The binder covers a surface of a Shewanella DUF4377 domain-containing protein made mostly of strands and their adjoining loops. Here the nonpolar side chains of I57, L95, A99 and F103 and the rings of Y70 and Y130 lie among the acidic D55, E97, E105 and D107.

Target sequence: MRLTLFSILAMFILFGCNSDSAEVDDCPIVTEPVIISAVTVKFHDANSQPLNVCDGIVTISRDGYHEVFYGSSYSNCESMYSLSGGYDFTSHNVLVEKAGYEFQEFDNIVPVETKCGYETFELNVFLEEY

The binder is a nanobody (VHH), and both chains are numbered sequentially, without an antibody numbering scheme.

Starting sequence: QVQLVESGGRLVQTGGSLRLSCAASGDTFGIAQMGWFRQAPGKEREFVAAIFWVIGIPYYADSVAGRFTISRDNAKNTVALQMNSLKPEDTAIYYCAAVVLSSGGRATRYWGQGTQVTVSS

Folding the sequences together gives this model.
């Protein structure tokens, strides 16, 4: 009975439960390094309307470290509504700033862990005017 | 861990000018912004002007745009507010404010004690 079709199914269950899963084998093969951002910040006003990033500033920080990303560094900032940054896939604090708006801060922003590695955390921000 | 000290508030006549100054001391390494808010009697505290510290870009409330100018001195950790064409409605306590990143990565807003500006008619 256990050496029949049910034994084959039990063997798959044991392998899946104890060690490697089939999902690891389904991951894309990467032949060259790909650098992805830990966080993407999407800018909105209080009415959920997209805001361009031209005067947007995103600060991504953790213990003893921070990186600052300026929308003004992009020549096409008027047609951009998000800023991306961070290359460390640990917990981050994210400070979001835009001229004329109150700043917002988000704690414990952690990139999404999948069986194939990490994916960018998408942070939707709704800024309130002064 | 950050202290803000304002100076320069006084009585001035309508149409006059005044310069406020604010010095930051303490753990000032992570200053992200500095600026000014004001509170008139019986009103809520309102934004006046701020400057993004590293890149030096100022921004203003509509009510003061074109009349007030904010500037910074990074070496002295000071911000100044030049107020021109003053009106009676500019009468308020002016508070210096700073947004500062701590070594733990948390942003905190700090406030000064305020300096009184009075514009007489």
């Amino acid at each position: 009975m256990r050496l029949t079709l049910f034994s084959i199914l039990a063997m798959f269950i044991l392998f899946g439960c104890n060690s490697d899963s089939a999902e690891v084998d389904d991951c894309p093969i990467v032949t060259e390094p790909v650098i992805i951002s830990a966080v993407t910040v999407k800018f909105h006003d209080a009415n959920s309307q997209p805001l361009n990033v031209c005067d947007g500033i995103v600060t991504i920080s953790r213990d003893g470290y921070h990186e600052v990303f300026y929308g003004s560094s992009y020549s096409n900032c008027e047609s951009m509504y998000s800023l991306s940054g961070g290359y460390d896939f640990t917990s981050h604090n994210v400070l979001v700033e835009k001229a004329g708006y109150e700043f917002q801060e988000f704690d414990n922003i952690v990139p999404v862990e999948t069986k194939c590695g990490y994916e960018t955390f998408e942070l939707n921000v709704f800024l309130e005017e002064y | 861990q950050v202290q803000l000290v304002e100076s320069g508030g006084r009585l001035v006549q309508t149409g006059g000018s005044l310069r406020l100054s604010c010095a930051a001391s303490g753990d000032t390494f992570g200053i992200a912004q500095m600026g000014w808010f004001r509170q008139a009697p019986g009103k809520e505290r309102e934004f006046v002007a701020a400057i993004f510290w590293v890149i030096g870009i100022p921004y203003y409330a509509d009510s003061v745009a074109g009349r007030f100018t904010i500037s910074r001195d990074n070496a002295k950790n000071t911000v100044a507010l030049q107020m021109n064409s003053l009106k009676p409605e500019d009468t308020a306590i002016y508070y210096c404010a700073a947004v500062v990143l701590s070594s733990g990565g948390r942003a905190t807003r700090y406030w000064g004690q305020g300096t009184q500006v009075t514009v007489s008619s």

All structures are models, and each verdict rests on a computed assessment of the interface, not on measured affinity. Edited positions always belong to the binder. Each design is made from, and compared with, the best one so far, called the parent.

The first design changes Y to T at position 59 in CDR2 and G to A at position 105 in CDR3. Y59 rests against target A99, G100 and Y130, while the G105 backbone hydrogen-bonds to target S61 and N93. The design scores below the parent. It has no reliable placement on the target, perhaps because threonine covers less surface than a ring, or because alanine restricts the loop.

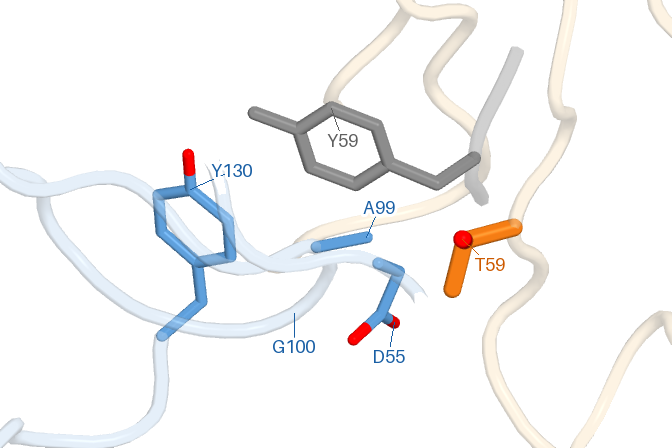
The edit Y to T at position 59 is shown near target A99, G100 and Y130, with the old side chain gray, the new one orange and target residues blue. Dashes in these pictures mark polar contacts in a single prediction; some don't hold up in repeat predictions, and the text doesn't count them.

Next come G to D at position 105 and R to Q at position 106. Alongside the backbone bonds of G105, R106 contacts target E105 and forms a salt bridge with target D107. This is a much poorer predicted binder, with no dependable pose. Adding an acid while removing a positive charge plausibly suits this acidic edge badly.

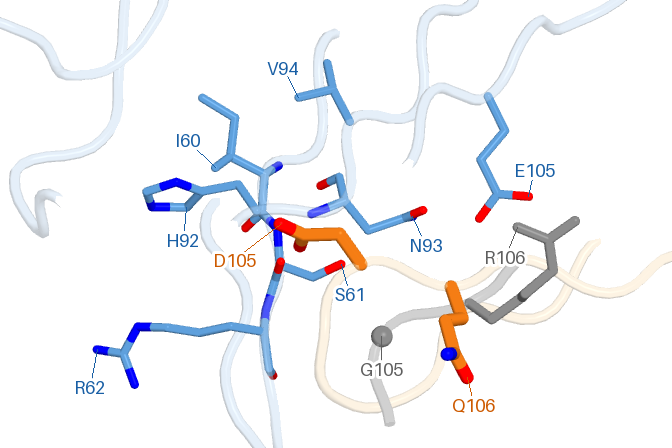
The edits G to D at position 105 and R to Q at position 106 are overlaid on the parent's pose near target S61, N93 and E105.

L to Q at position 101 is paired with A to L at position 107, both in CDR3. L101 lies against target H66; A107 touches target L95 and bonds through its backbone to target E105. By the score the pair is far inferior, and its docking is uncertain. Glutamine may weaken a nonpolar contact, and leucine may crowd the site where alanine fits.

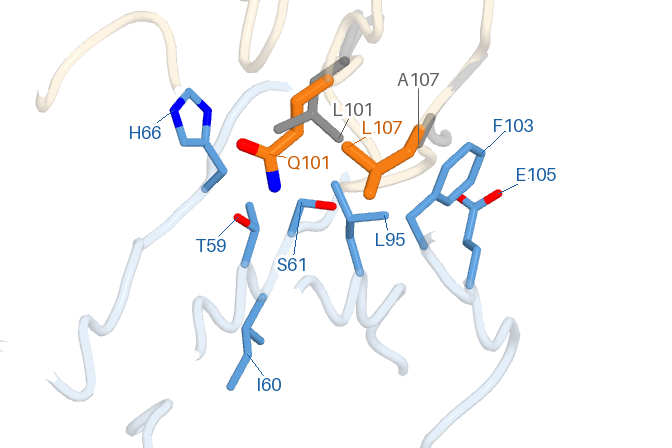
The edits L to Q at position 101 and A to L at position 107 are overlaid on the parent's pose near target H66, L95 and E105.

Another CDR3 design has S to I at position 103 and R to F at position 109. S103 shares a main-chain hydrogen bond with target G64, and R109 leans on target F103. It scores far below the parent and finds no settled pose. Branched isoleucine could distort the loop, or a rigid ring could be a poor substitute for flexible arginine.

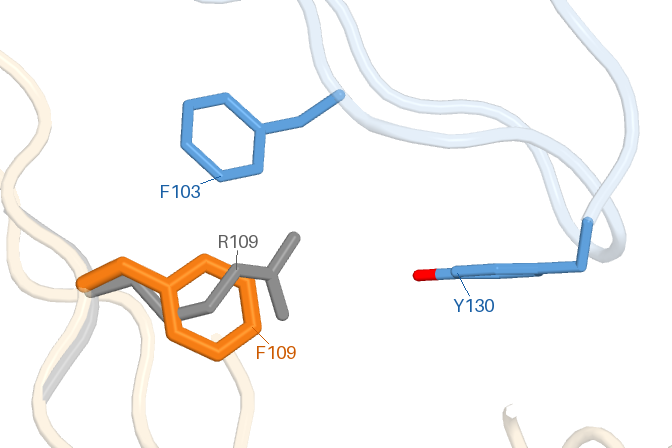
The edit R to F at position 109 is overlaid on the parent's pose beside target F103 and Y130.

F to S at position 29 alters a CDR1 residue that has no consistent contact with the target. The result is a better predicted binder and becomes the parent. S29 makes no regular contact either, so the contacts leave the gain unexplained.

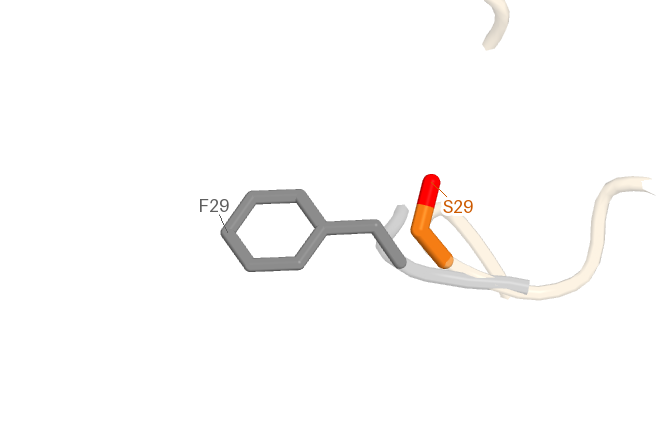
The edit F to S at position 29 is shown, with no target residue close enough to draw.

Y to M at position 59 comes with A to R at position 107, replacing the ring against target A99, G100 and Y130 and the methyl group against target L95. The score falls far below the parent's, and no trustworthy pose emerges. Methionine lacks a flat face, and arginine may be too long and polar for the site.

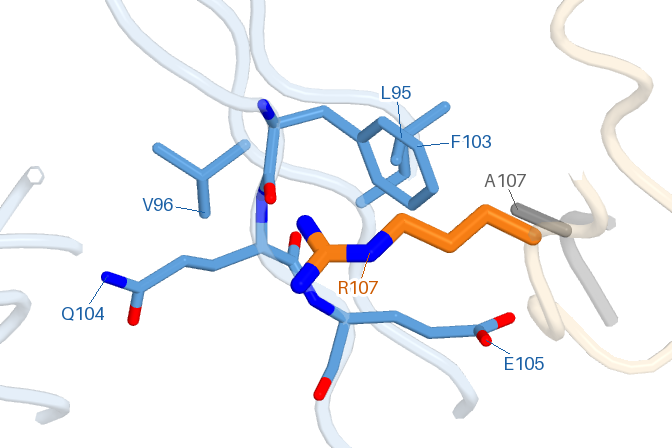
The edit A to R at position 107 is overlaid on the parent's pose near target L95, F103 and E105.

Within CDR2, F to I at position 52 joins V to T at position 54. F52 spreads over target I57, E97, K98 and A99, whereas V54 only grazes target Y70. The design is greatly inferior by the score and cannot be placed reliably. Loss of the broad ring is a plausible cause, though threonine's added polarity may contribute.

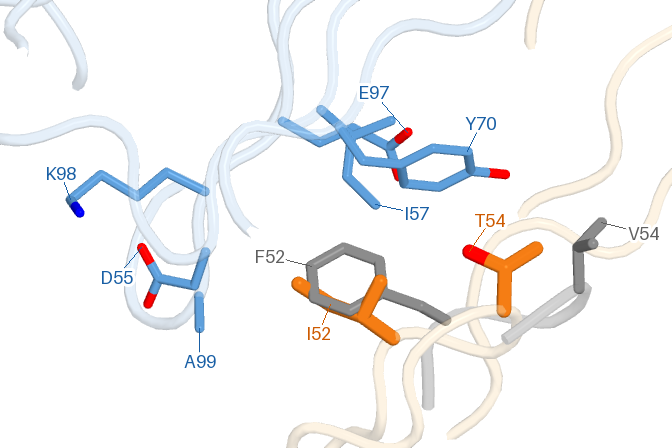
The edits F to I at position 52 and V to T at position 54 are shown near target I57, Y70, E97 and A99.

F to M at position 52 replaces the same ring, and G to N at position 105 replaces the glycine whose backbone bonds to target N93. A much poorer predicted binder results, with an unresolved pose. Either a more flexible side chain at 52 or a less flexible backbone at 105 could be responsible.

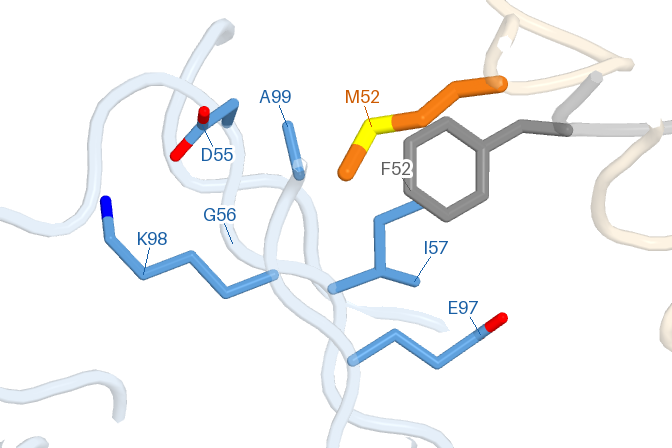
The edit F to M at position 52 is shown near target I57, E97, K98 and A99.

S to M at position 102 and G to S at position 104 change CDR3 residues that lack steady contact with the target. This design scores above the parent, and both edits are carried forward. M102 makes no lasting contact, S104 brushes target R62 and D63, and binder L101 now also meets target S61. The loop may sit more favorably, but neither edit can be credited alone.

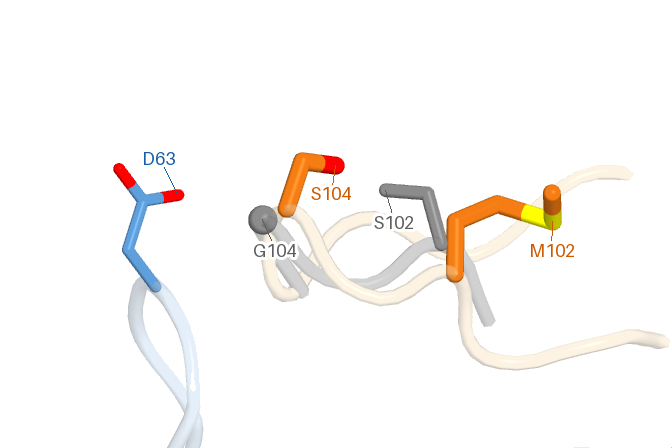
The edits S to M at position 102 and G to S at position 104 are shown with target D63.

L to N at position 101 accompanies G to L at position 105. L101 contacts target S61 and H66, and the G105 backbone bonds to target S61 and N93. The score drops steeply, and the binder's placement is unclear. Asparagine gives up nonpolar surface, while leucine may disturb the backbone bonds.

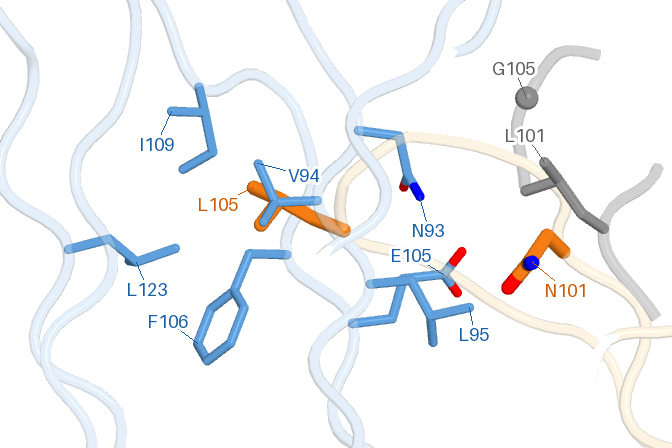
The edits L to N at position 101 and G to L at position 105 are overlaid on the parent's pose near target N93, L95 and E105.

A to H at position 32 in CDR1 is combined with Y to F at position 59. A32 just reaches target E97, and Y59 covers target A99, G100 and Y130. Superior by the score, this design becomes the parent. H32 nestles against target T59, L95 and E97 and hydrogen-bonds to E97, while F59 keeps the tyrosine's contacts. Elsewhere, binder V54 settles against target Y70 and binder R109 bonds to target Y130, although binder Q33 no longer presses on target E97, nor binder L101 on target S61. Histidine probably fills unused space, but its effect is not separated from that of F59.

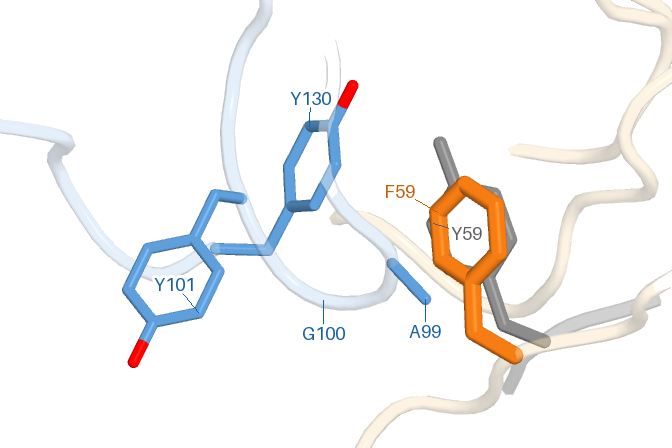
The edit Y to F at position 59 is shown near target A99, G100 and Y130.

R to Y at position 106 and A to K at position 107 alter neighboring residues. R106 pairs with target D107; A107 touches target L95 and F103 and bonds through its backbone to target E105. The design is a far poorer predicted binder, without a credible pose. Moving the positive charge along the loop presumably forfeits the salt bridge and crowds a nonpolar site.

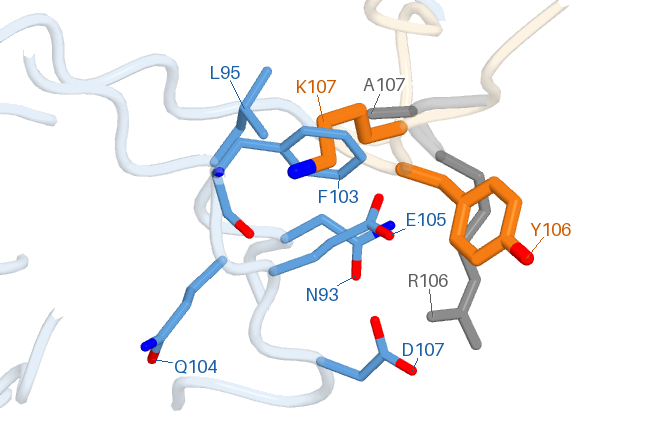
The edits R to Y at position 106 and A to K at position 107 are overlaid on the parent's pose near target L95, F103 and D107.

S to I at position 104 replaces a residue that, in this parent, lightly touches target N93. This edit alone scores far below the parent. I104 has no steady contact, and the whole binder shifts. Its F47 moves from target Y130 to A99 and G100, its F52 leaves target E97 and meets D55, and its H32 no longer rests on target E97. A bulky, branched residue here may reshape CDR3 enough to displace distant contacts.

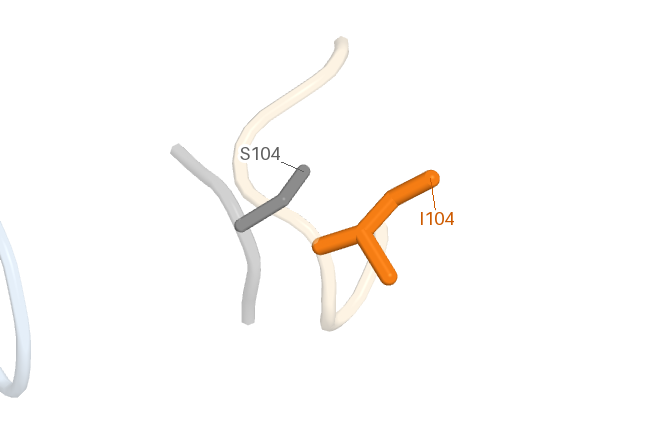
The edit S to I at position 104 is shown, with no target residue close enough to draw.

R to K at position 106 is tested with R to N at position 109. R106 makes the salt bridge to target D107, and R109 lies on target F103 and bonds to target Y130. By the score the design is far inferior, and its pose is indeterminate. Lysine keeps the charge but not arginine's bonding geometry, and asparagine may be too short to span the aromatic pair.

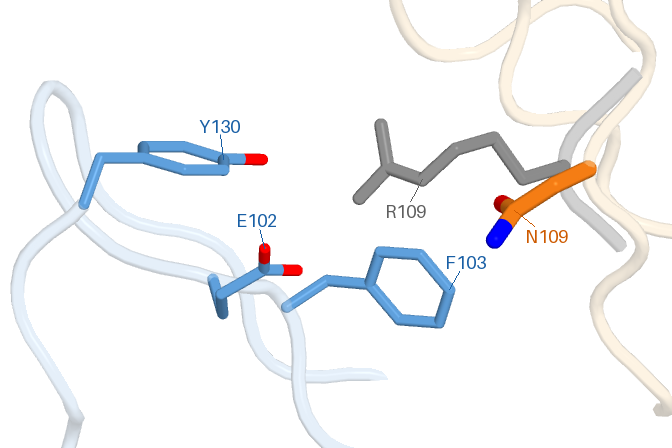
The edit R to N at position 109 is shown near target E102, F103 and Y130.

F to N at position 59 and R to H at position 106 replace the ring over target A99, G100 and Y130 and the partner of target D107. The predicted binding is much poorer. N59 retains target A99 and G100 but not Y130, which also loses its bond to binder R109. H106 only skims target N93, E105 and D107. Both new side chains appear too short to preserve the old contacts.

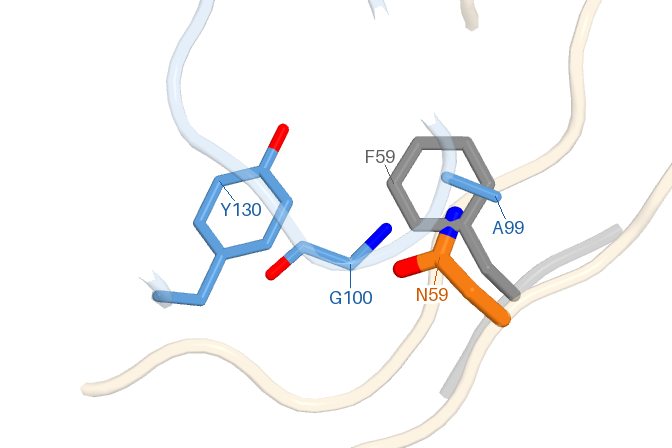
The edit F to N at position 59 is shown near target A99, G100 and Y130.

G to H at position 105 is joined by R to Q at position 106. In this parent G105 only grazes target S61, N93 and E105, while R106 bridges to target D107. The design scores below the parent. H105 lies against target S61, R62 and N93 and bonds to the backbone of target D63, but Q106 merely brushes target E105, and binder L101 leaves target H66. A larger residue can thus be accommodated at 105, though its new contacts apparently do not offset the losses.

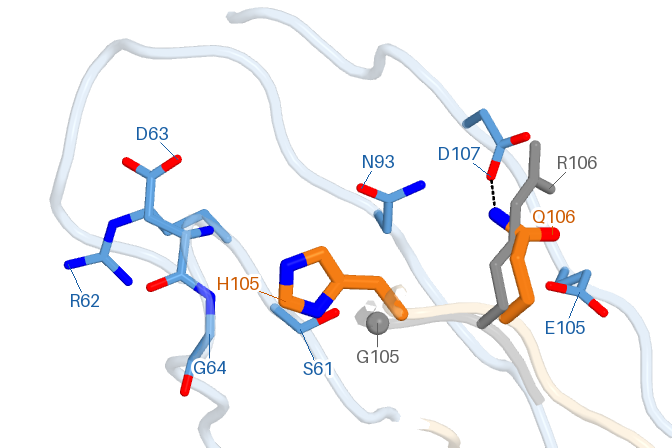
The edits G to H at position 105 and R to Q at position 106 are shown near target S61, D63, N93 and D107.

F to Y at position 52 comes with S to K at position 103. F52 covers target I57, E97, K98 and A99, and S103 makes slight contact with target G64. The pair proves far inferior by the score and yields no convincing pose. The added hydroxyl may be hard to bury, or lysine may unsettle CDR3.

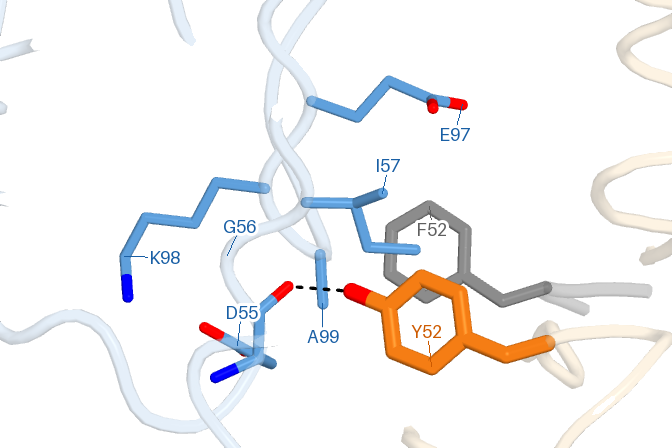
The edit F to Y at position 52 is shown near target I57, E97, K98 and A99.

F to M at position 52 is now paired with R to N at position 106, replacing the same ring and the salt bridge to target D107. This is a poorer predicted binder than the parent. M52 keeps all the ring's contact partners, while N106 hydrogen-bonds to target N93 instead. The missing charge pair is a likely cause, although methionine may also fit less snugly.

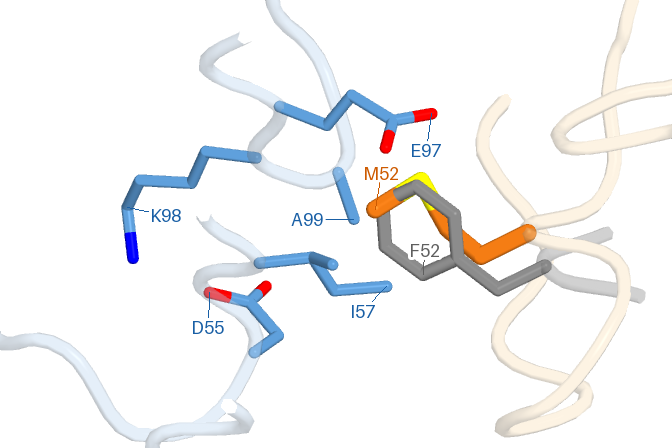
The edit F to M at position 52 is shown near target I57, E97, K98 and A99.

The best design overall carries F to S at position 29, A to H at position 32, Y to F at position 59, S to M at position 102 and G to S at position 104. It scores far above the starting nanobody, and its interface is predicted with confidence.

Final sequence: QVQLVESGGRLVQTGGSLRLSCAASGDTSGIHQMGWFRQAPGKEREFVAAIFWVIGIPFYADSVAGRFTISRDNAKNTVALQMNSLKPEDTAIYYCAAVVLMSSGRATRYWGQGTQVTVSS

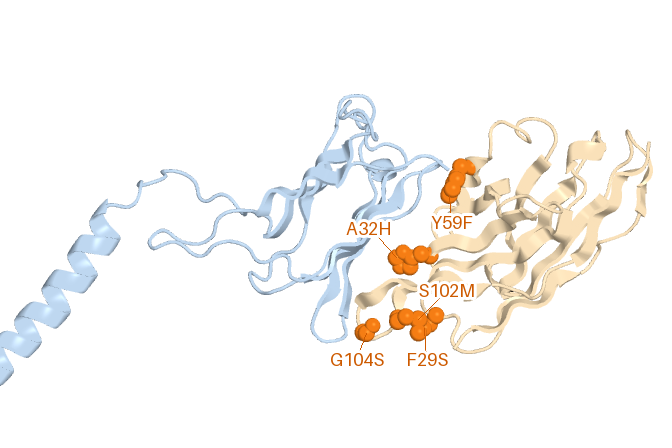
The whole final complex is shown with the target pale blue, the binder pale orange and side chains that differ from the start as orange spheres.

The predictions favor a binder that covers this target's nonpolar patches and supplies partners for its acids. Phenylalanine suits position 52, over target I57 and E97 to A99, and an aromatic ring suits position 59, over target A99, G100 and Y130. Binder H32 and Q33 hydrogen-bond to target E97. Framework F37 and F47 against target Y130, binder V54 and I55 against target Y70, and binder V99 against target F103 add further nonpolar contact.

In CDR3 the predictions favor leucine at 101 against target H66, arginine at 106 for target D107, a small alanine at 107 beside target L95 and F103, and arginine at 109 for target F103 and Y130. They disfavor designs that replace either arginine or G105, enlarge A107 or give up the rings at 52 and 59, although all of that evidence comes from paired edits. The single edits argue for serine over phenylalanine at 29 and against isoleucine at 104, even though both positions make little or no contact with the target.